Interviewer: The target is a prophage protein from Lactococcus, possibly just one domain of it: MALKIEQNITITGTSTINGENAVSYYATVPTSGGNSYFNMNVTNQALYDANRKEMRKDESEFRAKVYEVEDEIASAE

The starting antibody Fv, numbered sequentially along each chain, is: VH: EVQLVESGAEVVKPGASVKMSCKASGYTFTSNRMHWIKQTPGQGLEWIGAINPGKGKTSYTQKFKVKATLTSDKSSSTAYMQLSSLTSEDSAVYFCARGPEKYFTGLEYWGQGTSVTVSS VL: DIVMTQSPASLTVSLGQRATISCRASKSVERNGVGFLHWYQQRPGQPPKLLIYLAAYLASGVPARFNGSGSGTDFTLNIHPVEEEDAATYYCQHKHGLLLTFGSGTKLEIK

All structures and binding changes here are computed predictions, not measurements.

What does light-chain V29A do?

Designer: Predicted binding is about the same. Neither valine nor alanine at this CDR-L1 position keeps a steady contact with the target, so the shorter side chain has little to lose. The starting sequence remains the working design.

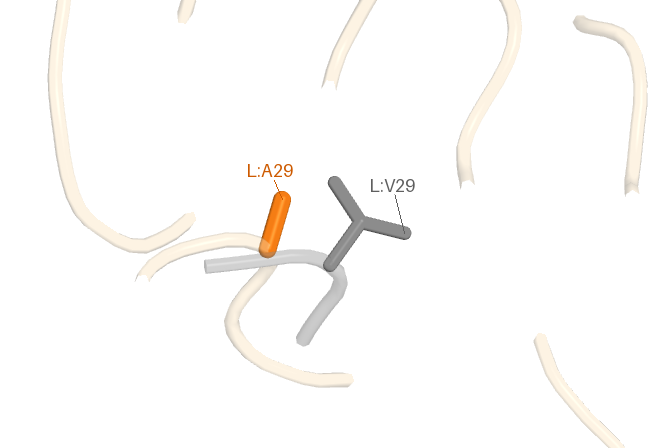
Light-chain V29A, with no target residue near enough to draw; close-ups show old side chains gray, new ones orange and target residues blue. In every panel, a dashed line is a polar contact in that particular model; the text counts only contacts that most of the models share.

Interviewer: What about light-chain F36Y+Y57R?

Designer: Predicted binding is much weaker, so both are dropped. Phe36 in CDR-L1 rests against target Ala64 and Tyr67, while Tyr57 in CDR-L2 lies against target Lys57 and Ser60, hydrogen-bonding to the serine. The variant cannot be placed reliably. Arginine might be repelled by the target's lysine, but the edits can't be separated.

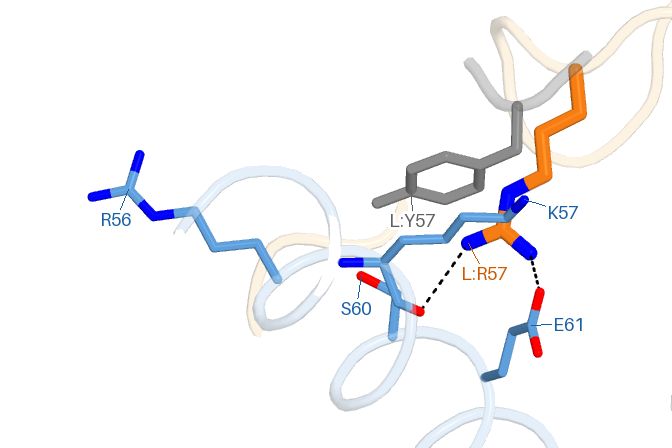
Light-chain Y57R with target Arg56, Lys57, Ser60 and Glu61.

Interviewer: And heavy-chain K57Q+Y103G?

Designer: That pair is predicted to boost binding and enters the working design. Glutamine in CDR-H2 gives up the lysine's hydrogen bond to the backbone of target Ala76. In CDR-H3, Tyr103 loses its packing and hydrogen bond with target Glu61, and glycine only grazes Ala64, Lys65 and Glu68. Lost contacts don't explain a gain; perhaps the loop settles more easily without the ring.

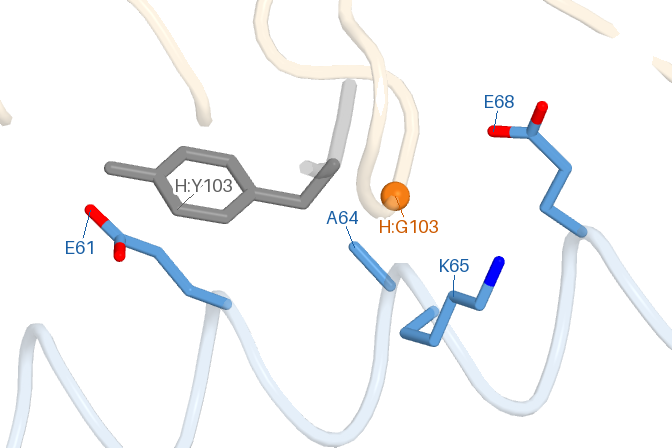
Heavy-chain Y103G with target Glu61, Ala64, Lys65 and Glu68.

Interviewer: How does heavy-chain G103R fare?

Designer: It is computed to be unfavorable, so glycine stays. Arginine forms a salt bridge with target Glu72, and heavy-chain Lys102 and Phe104 pick up target contacts. However, it sits near the like-charged target Lys65, and light-chain Leu54 and Leu98 slip off target Ser60 and Ser75, respectively. Repulsion and lost packing may outweigh the gains.

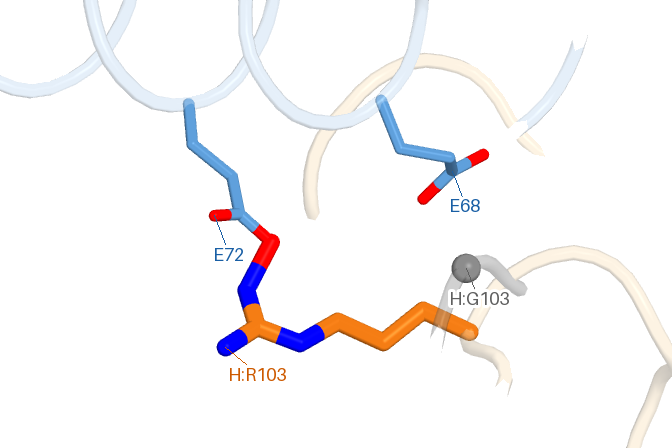
Heavy-chain G103R with target Glu68 and Glu72, the old binder overlaid on the new pose.

Interviewer: Suppose we combine heavy-chain E101L+G103N with light-chain Y57Q?

Designer: Predicted binding is weaker, and none is kept. In CDR-H3, Leu101 loses the glutamate's faint contact with target Lys65, and Asn103 merely brushes Lys65 and Glu68. Light-chain Gln57 still meets target Lys57 but leaves Ser60, as does light-chain Val34. New contacts with target Asp71 apparently don't compensate, though no single edit can be blamed.

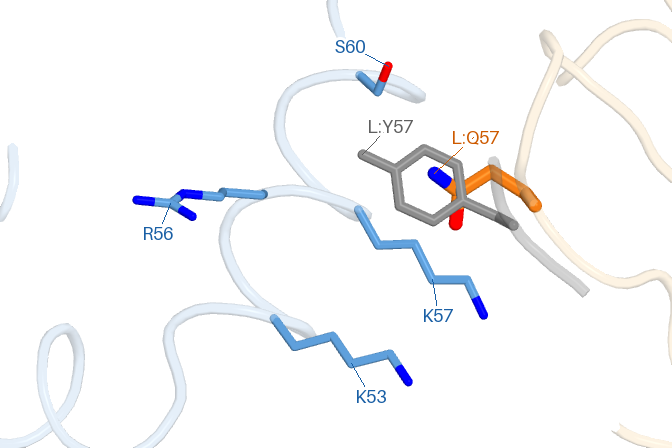
Light-chain Y57Q with target Lys53, Arg56, Lys57 and Ser60.

Interviewer: What happens with light-chain L54Y+L98Q?

Designer: They are predicted to diminish binding sharply, leaving no dependable pose, so both leucines stay. Leu54 in CDR-L2 fits against target Ser60, Glu61 and Ala64, and Leu98 in CDR-L3 against Glu72 and Ser75. Tyrosine may be too bulky for its spot, or glutamine too polar.

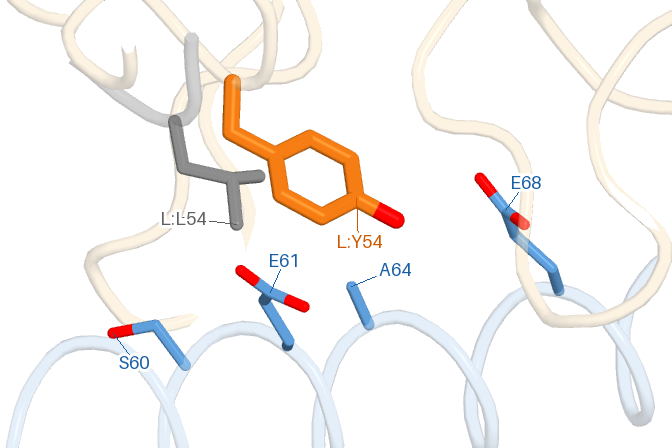
Light-chain L54Y with target Ser60, Glu61, Ala64 and Glu68.

Interviewer: And light-chain R31F by itself?

Designer: Predicted binding weakens, and the edit is dropped. Arg31 in CDR-L1 lies along target Tyr67 and forms salt bridges with Glu70 and Asp71. The variant's placement is uncertain, but phenylalanine cannot pair with those acids, which probably explains the loss.

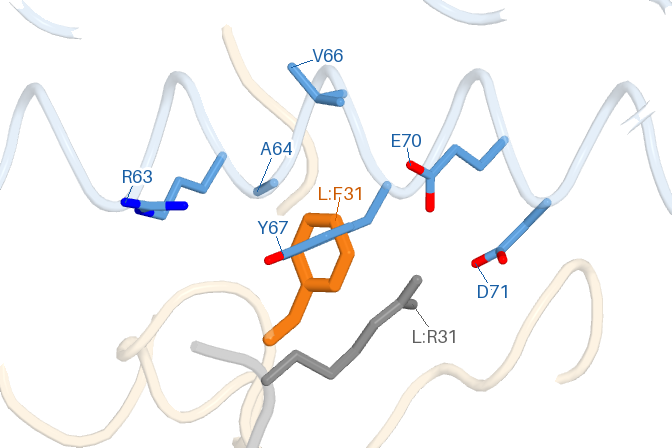
Light-chain R31F overlaid on the earlier pose, with target residues including Tyr67, Glu70 and Asp71.

Interviewer: What does light-chain F36M bring?

Designer: Stronger predicted binding, so it is carried forward. Methionine covers target Ala64 and Tyr67 just as phenylalanine does, and light-chain Arg31 gains a backbone hydrogen bond with Tyr67. A flexible hydrophobic chain may let the loop sit against the helix more comfortably than a rigid ring.

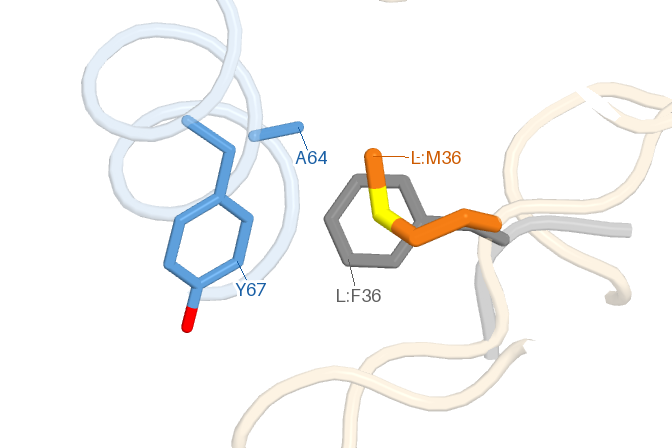
Light-chain F36M with target Ala64 and Tyr67.

Interviewer: How about light-chain Y57K+G97N?

Designer: The pair is computed to be highly unfavorable and is discarded. Tyr57 loses its ring and hydroxyl beside target Lys57 and Ser60, while Gly97 in CDR-L3, which only skims Asp71, gains a side chain. No trustworthy pose emerges. As with arginine, positive charge near the target's lysine is a suspect, but again the edit isn't isolated.

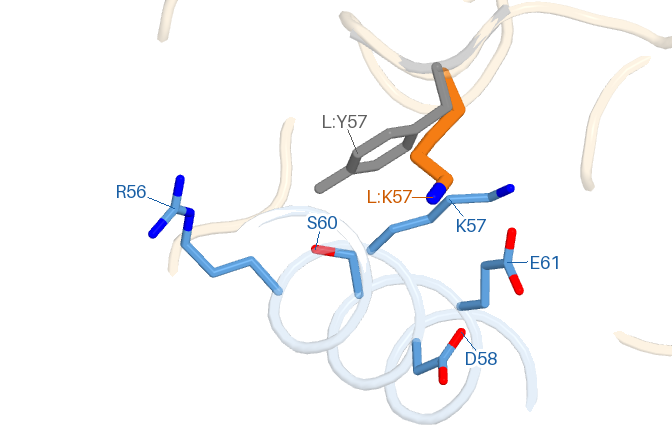
Light-chain Y57K overlaid on the earlier pose, with target residues including Arg56, Lys57 and Ser60.

Interviewer: What about light-chain L54K?

Designer: Predicted binding is far weaker, so leucine stays. It nestles against target Ser60, Glu61 and Ala64, and with lysine the complex has no clear arrangement. Despite the nearby glutamate, this spot seems to need compact hydrophobic packing, which would also fit the earlier tyrosine result.

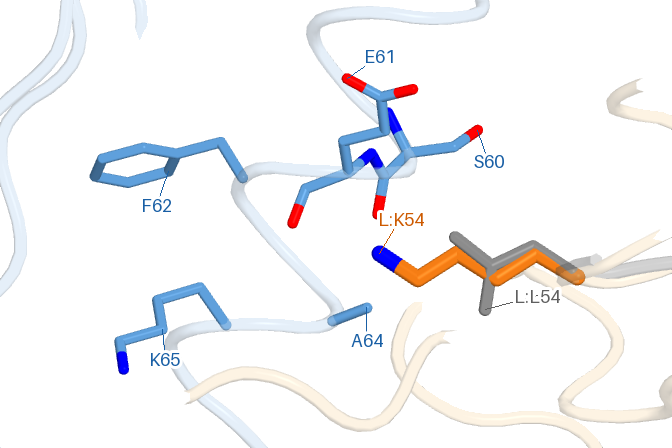
Light-chain L54K overlaid on the earlier pose, with target residues including Ser60, Glu61 and Ala64.

Interviewer: And light-chain N32G?

Designer: It is predicted to boost binding and joins the working design. Asn32 in CDR-L1 hydrogen-bonds to target Tyr67, whereas glycine just brushes Arg63 and Tyr67. Light-chain Leu54 also loses touch with target Ser60. The contacts don't account for the gain, though glycine may allow a more relaxed turn.

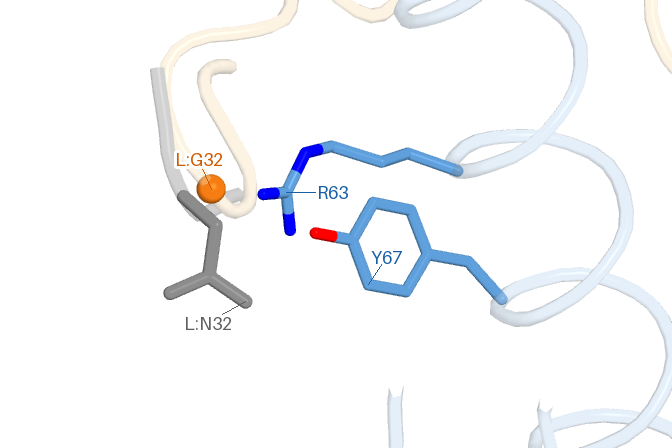
Light-chain N32G with target Arg63 and Tyr67.

Interviewer: What comes of heavy-chain N32H+F104Y with light-chain E30D?

Designer: Predicted binding hardly changes, so the working design stands. The CDR-H1 and CDR-L1 edits involve no steady target contact. In CDR-H3, Phe104 lies against target Glu61 and Ala64, while tyrosine shifts to Glu68. Light-chain Leu54 and Leu98 gain packing, but light-chain Lys95 loses a salt bridge with target Glu68, so the changes may cancel.

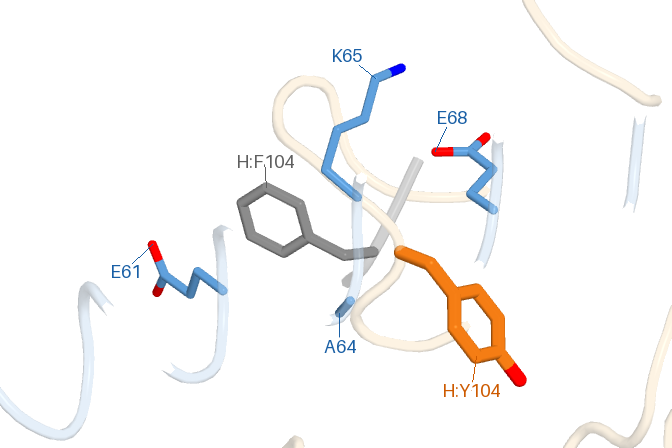
Heavy-chain F104Y with target Glu61, Ala64, Lys65 and Glu68.

Interviewer: Does light-chain G97M make a difference?

Designer: Essentially none to predicted binding, and glycine stays. Methionine reaches target Asp71 and Ala74, where glycine only skims the aspartate. There seems to be room for a side chain, but little reward for filling it.

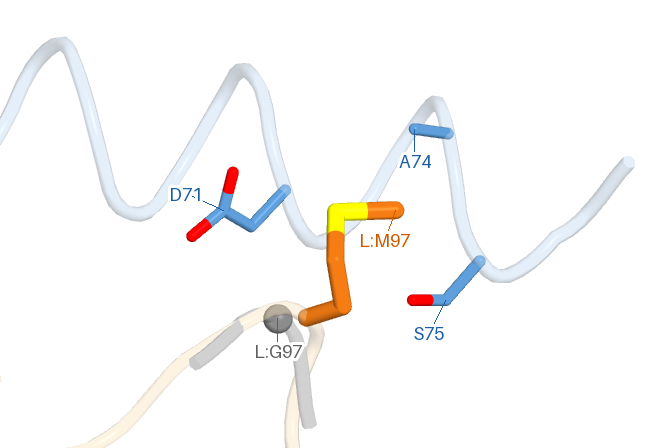
Light-chain G97M with target Asp71, Ala74 and Ser75.

Interviewer: What about light-chain M36Q?

Designer: It is computed to be unfavorable, so methionine remains. Glutamine is similar in length but polar, and it leaves target Ala64 and scarcely meets Tyr67. Light-chain Lys95 gains a salt bridge with target Asp71, apparently not enough. Flexibility alone doesn't seem to suffice at position 36 without hydrophobic character.

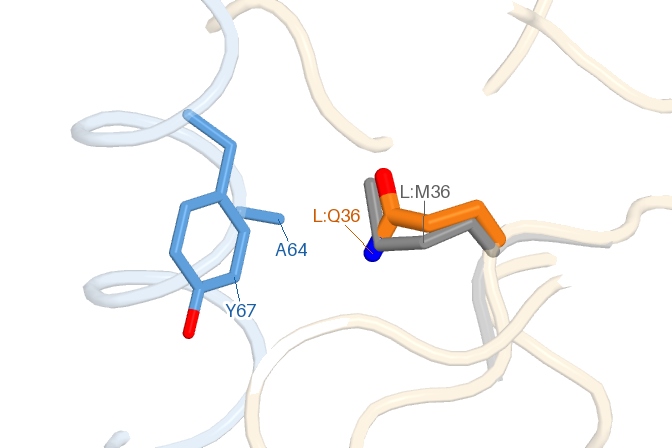
Light-chain M36Q with target Ala64 and Tyr67.

Interviewer: And heavy-chain P100G+F104Y with light-chain G35P?

Designer: Predicted binding is stronger, and all three are adopted. Tyr104 keeps the phenylalanine's packing on target Glu61 and Ala64, extends it to Lys65 and hydrogen-bonds to Glu61. Heavy-chain Arg33 gains a hydrogen bond to target Ser75, while heavy-chain Lys102 and light-chain Lys95 form salt bridges with target Glu61 and Asp71, respectively. Meanwhile, light-chain Met36 loses its packing and light-chain Tyr57 its hydrogen bond.

Neither heavy-chain 100 nor light-chain 35 has a steady target contact, but exchanging glycine and proline may reshape their loops. F104Y brings no gain in its earlier combination, so the credit belongs to the set.

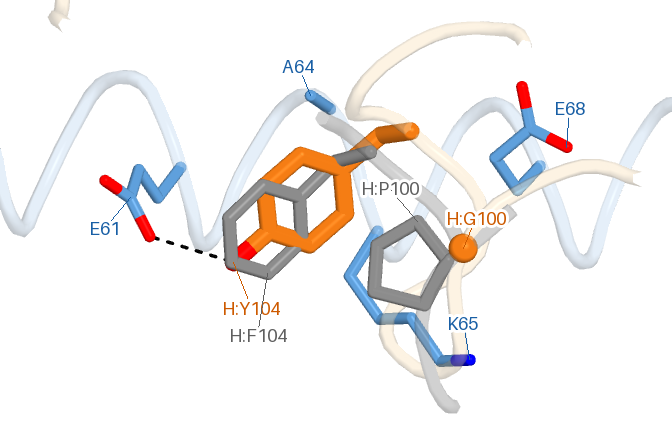
Heavy-chain F104Y and P100G with target Glu61, Ala64, Lys65 and Glu68.

Interviewer: How does light-chain L98F do?

Designer: Predicted binding stays about level, and leucine is retained. Phenylalanine keeps the contacts with target Asp71 and Ser75 and adds Glu72, but light-chain Lys95 loses its salt bridge with Asp71. That may be an even trade.

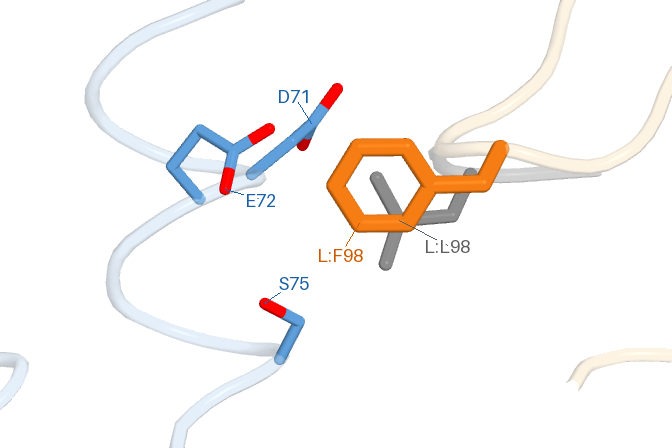
Light-chain L98F with target Asp71, Glu72 and Ser75.

Interviewer: What about heavy-chain Y104P with light-chain G97L?

Designer: Together they are predicted to diminish binding greatly, and neither is kept. Proline gives up the tyrosine's hydrogen bond and packing, only grazing target Lys65. Leu97 settles against target Asp71 and light-chain Met36 regains Ala64, but light-chain Lys95 loses its salt bridge. Since methionine is tolerated at 97, proline is the likelier cause, though this step doesn't isolate it.

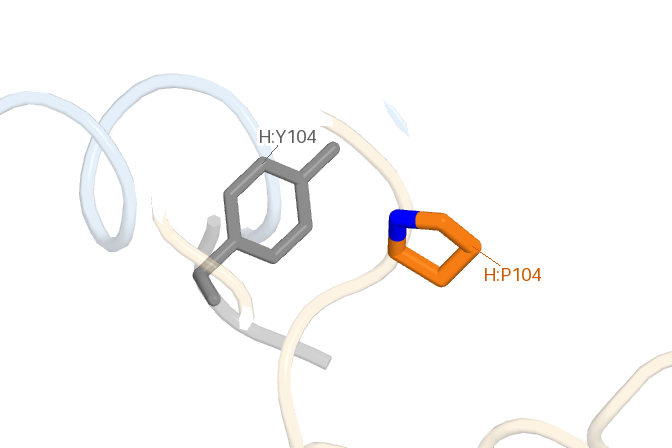
Heavy-chain Y104P, the old binder overlaid on the new pose, with no target residue near enough to draw.

Interviewer: And light-chain V34Y?

Designer: Predicted binding is weaker, so valine stays in CDR-L1. Tyrosine preserves its contacts with target Ser60 and Arg63 and adds packing and a hydrogen bond with Glu59, while light-chain Met36 regains target Tyr67. Those additions don't explain the decline; the ring may strain the loop.

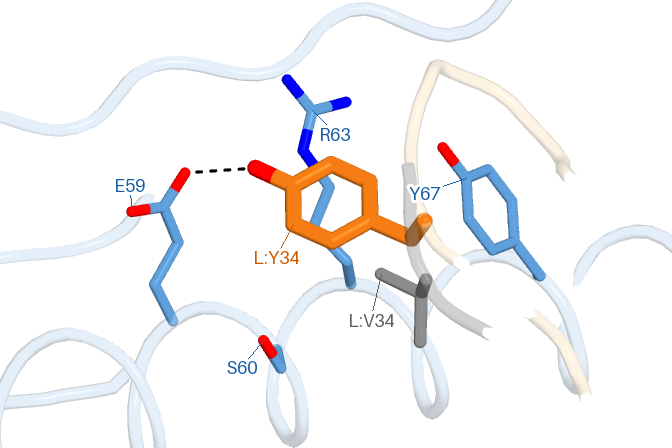
Light-chain V34Y with target Glu59, Ser60, Arg63 and Tyr67.

Interviewer: Which design comes out best overall?

Designer: The one carrying heavy-chain K57Q+P100G+Y103G+F104Y and light-chain N32G+G35P+F36M. Its predicted binding is much stronger than the starting design's, and its interface is modelled with confidence.

Its sequence is: VH: EVQLVESGAEVVKPGASVKMSCKASGYTFTSNRMHWIKQTPGQGLEWIGAINPGKGQTSYTQKFKVKATLTSDKSSSTAYMQLSSLTSEDSAVYFCARGGEKGYTGLEYWGQGTSVTVSS VL: DIVMTQSPASLTVSLGQRATISCRASKSVERGGVPMLHWYQQRPGQPPKLLIYLAAYLASGVPARFNGSGSGTDFTLNIHPVEEEDAATYYCQHKHGLLLTFGSGTKLEIK

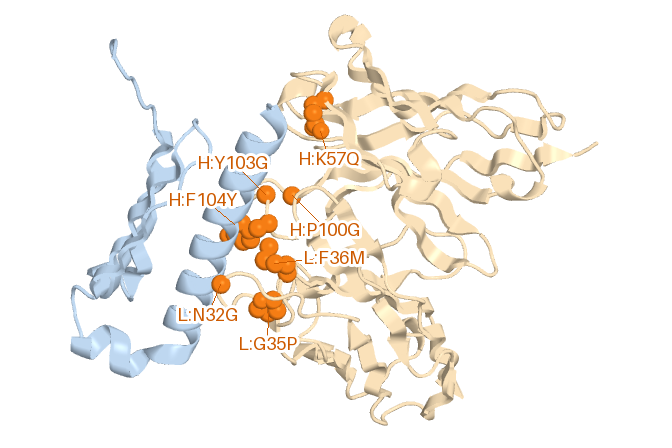
The whole final complex, target pale blue and binder pale orange, with side chains that differ from the start as orange spheres.

Interviewer: What does this target want from a binder?

Designer: The predictions favor positive side chains facing the acids on its helical surface. Light-chain Arg31 pairs with target Glu70 and Asp71, light-chain Lys95 with Asp71, heavy-chain Arg33 with Glu72, and heavy-chain Lys102 with Glu61. Tyrosines at heavy-chain 104 and light-chain framework position 53 also pack against target Glu61 and hydrogen-bond to it.

Around these, they favor modest hydrophobic residues on the light chain: Leu54 over target Glu61 and Ala64, Val34 by Ser60 and Arg63, Leu98 by Asp71 and Ser75, and methionine at 36, although its packing comes and goes. Light-chain Tyr57 against target Lys57 looks worth keeping, though every replacement comes with other edits. Glycine is favored at light-chain 32 and heavy-chain 103.

The predictions argue against lysine at light-chain 54, glutamine at light-chain 36, tyrosine at light-chain 34, arginine at heavy-chain 103 and losing the charge of light-chain Arg31. Less certainly, they disfavor positive charge at light-chain 57 and proline at heavy-chain 104. Extra contacts alone are a poor guide here: the favored designs keep the charge pairs and appear to leave the loops room to fit.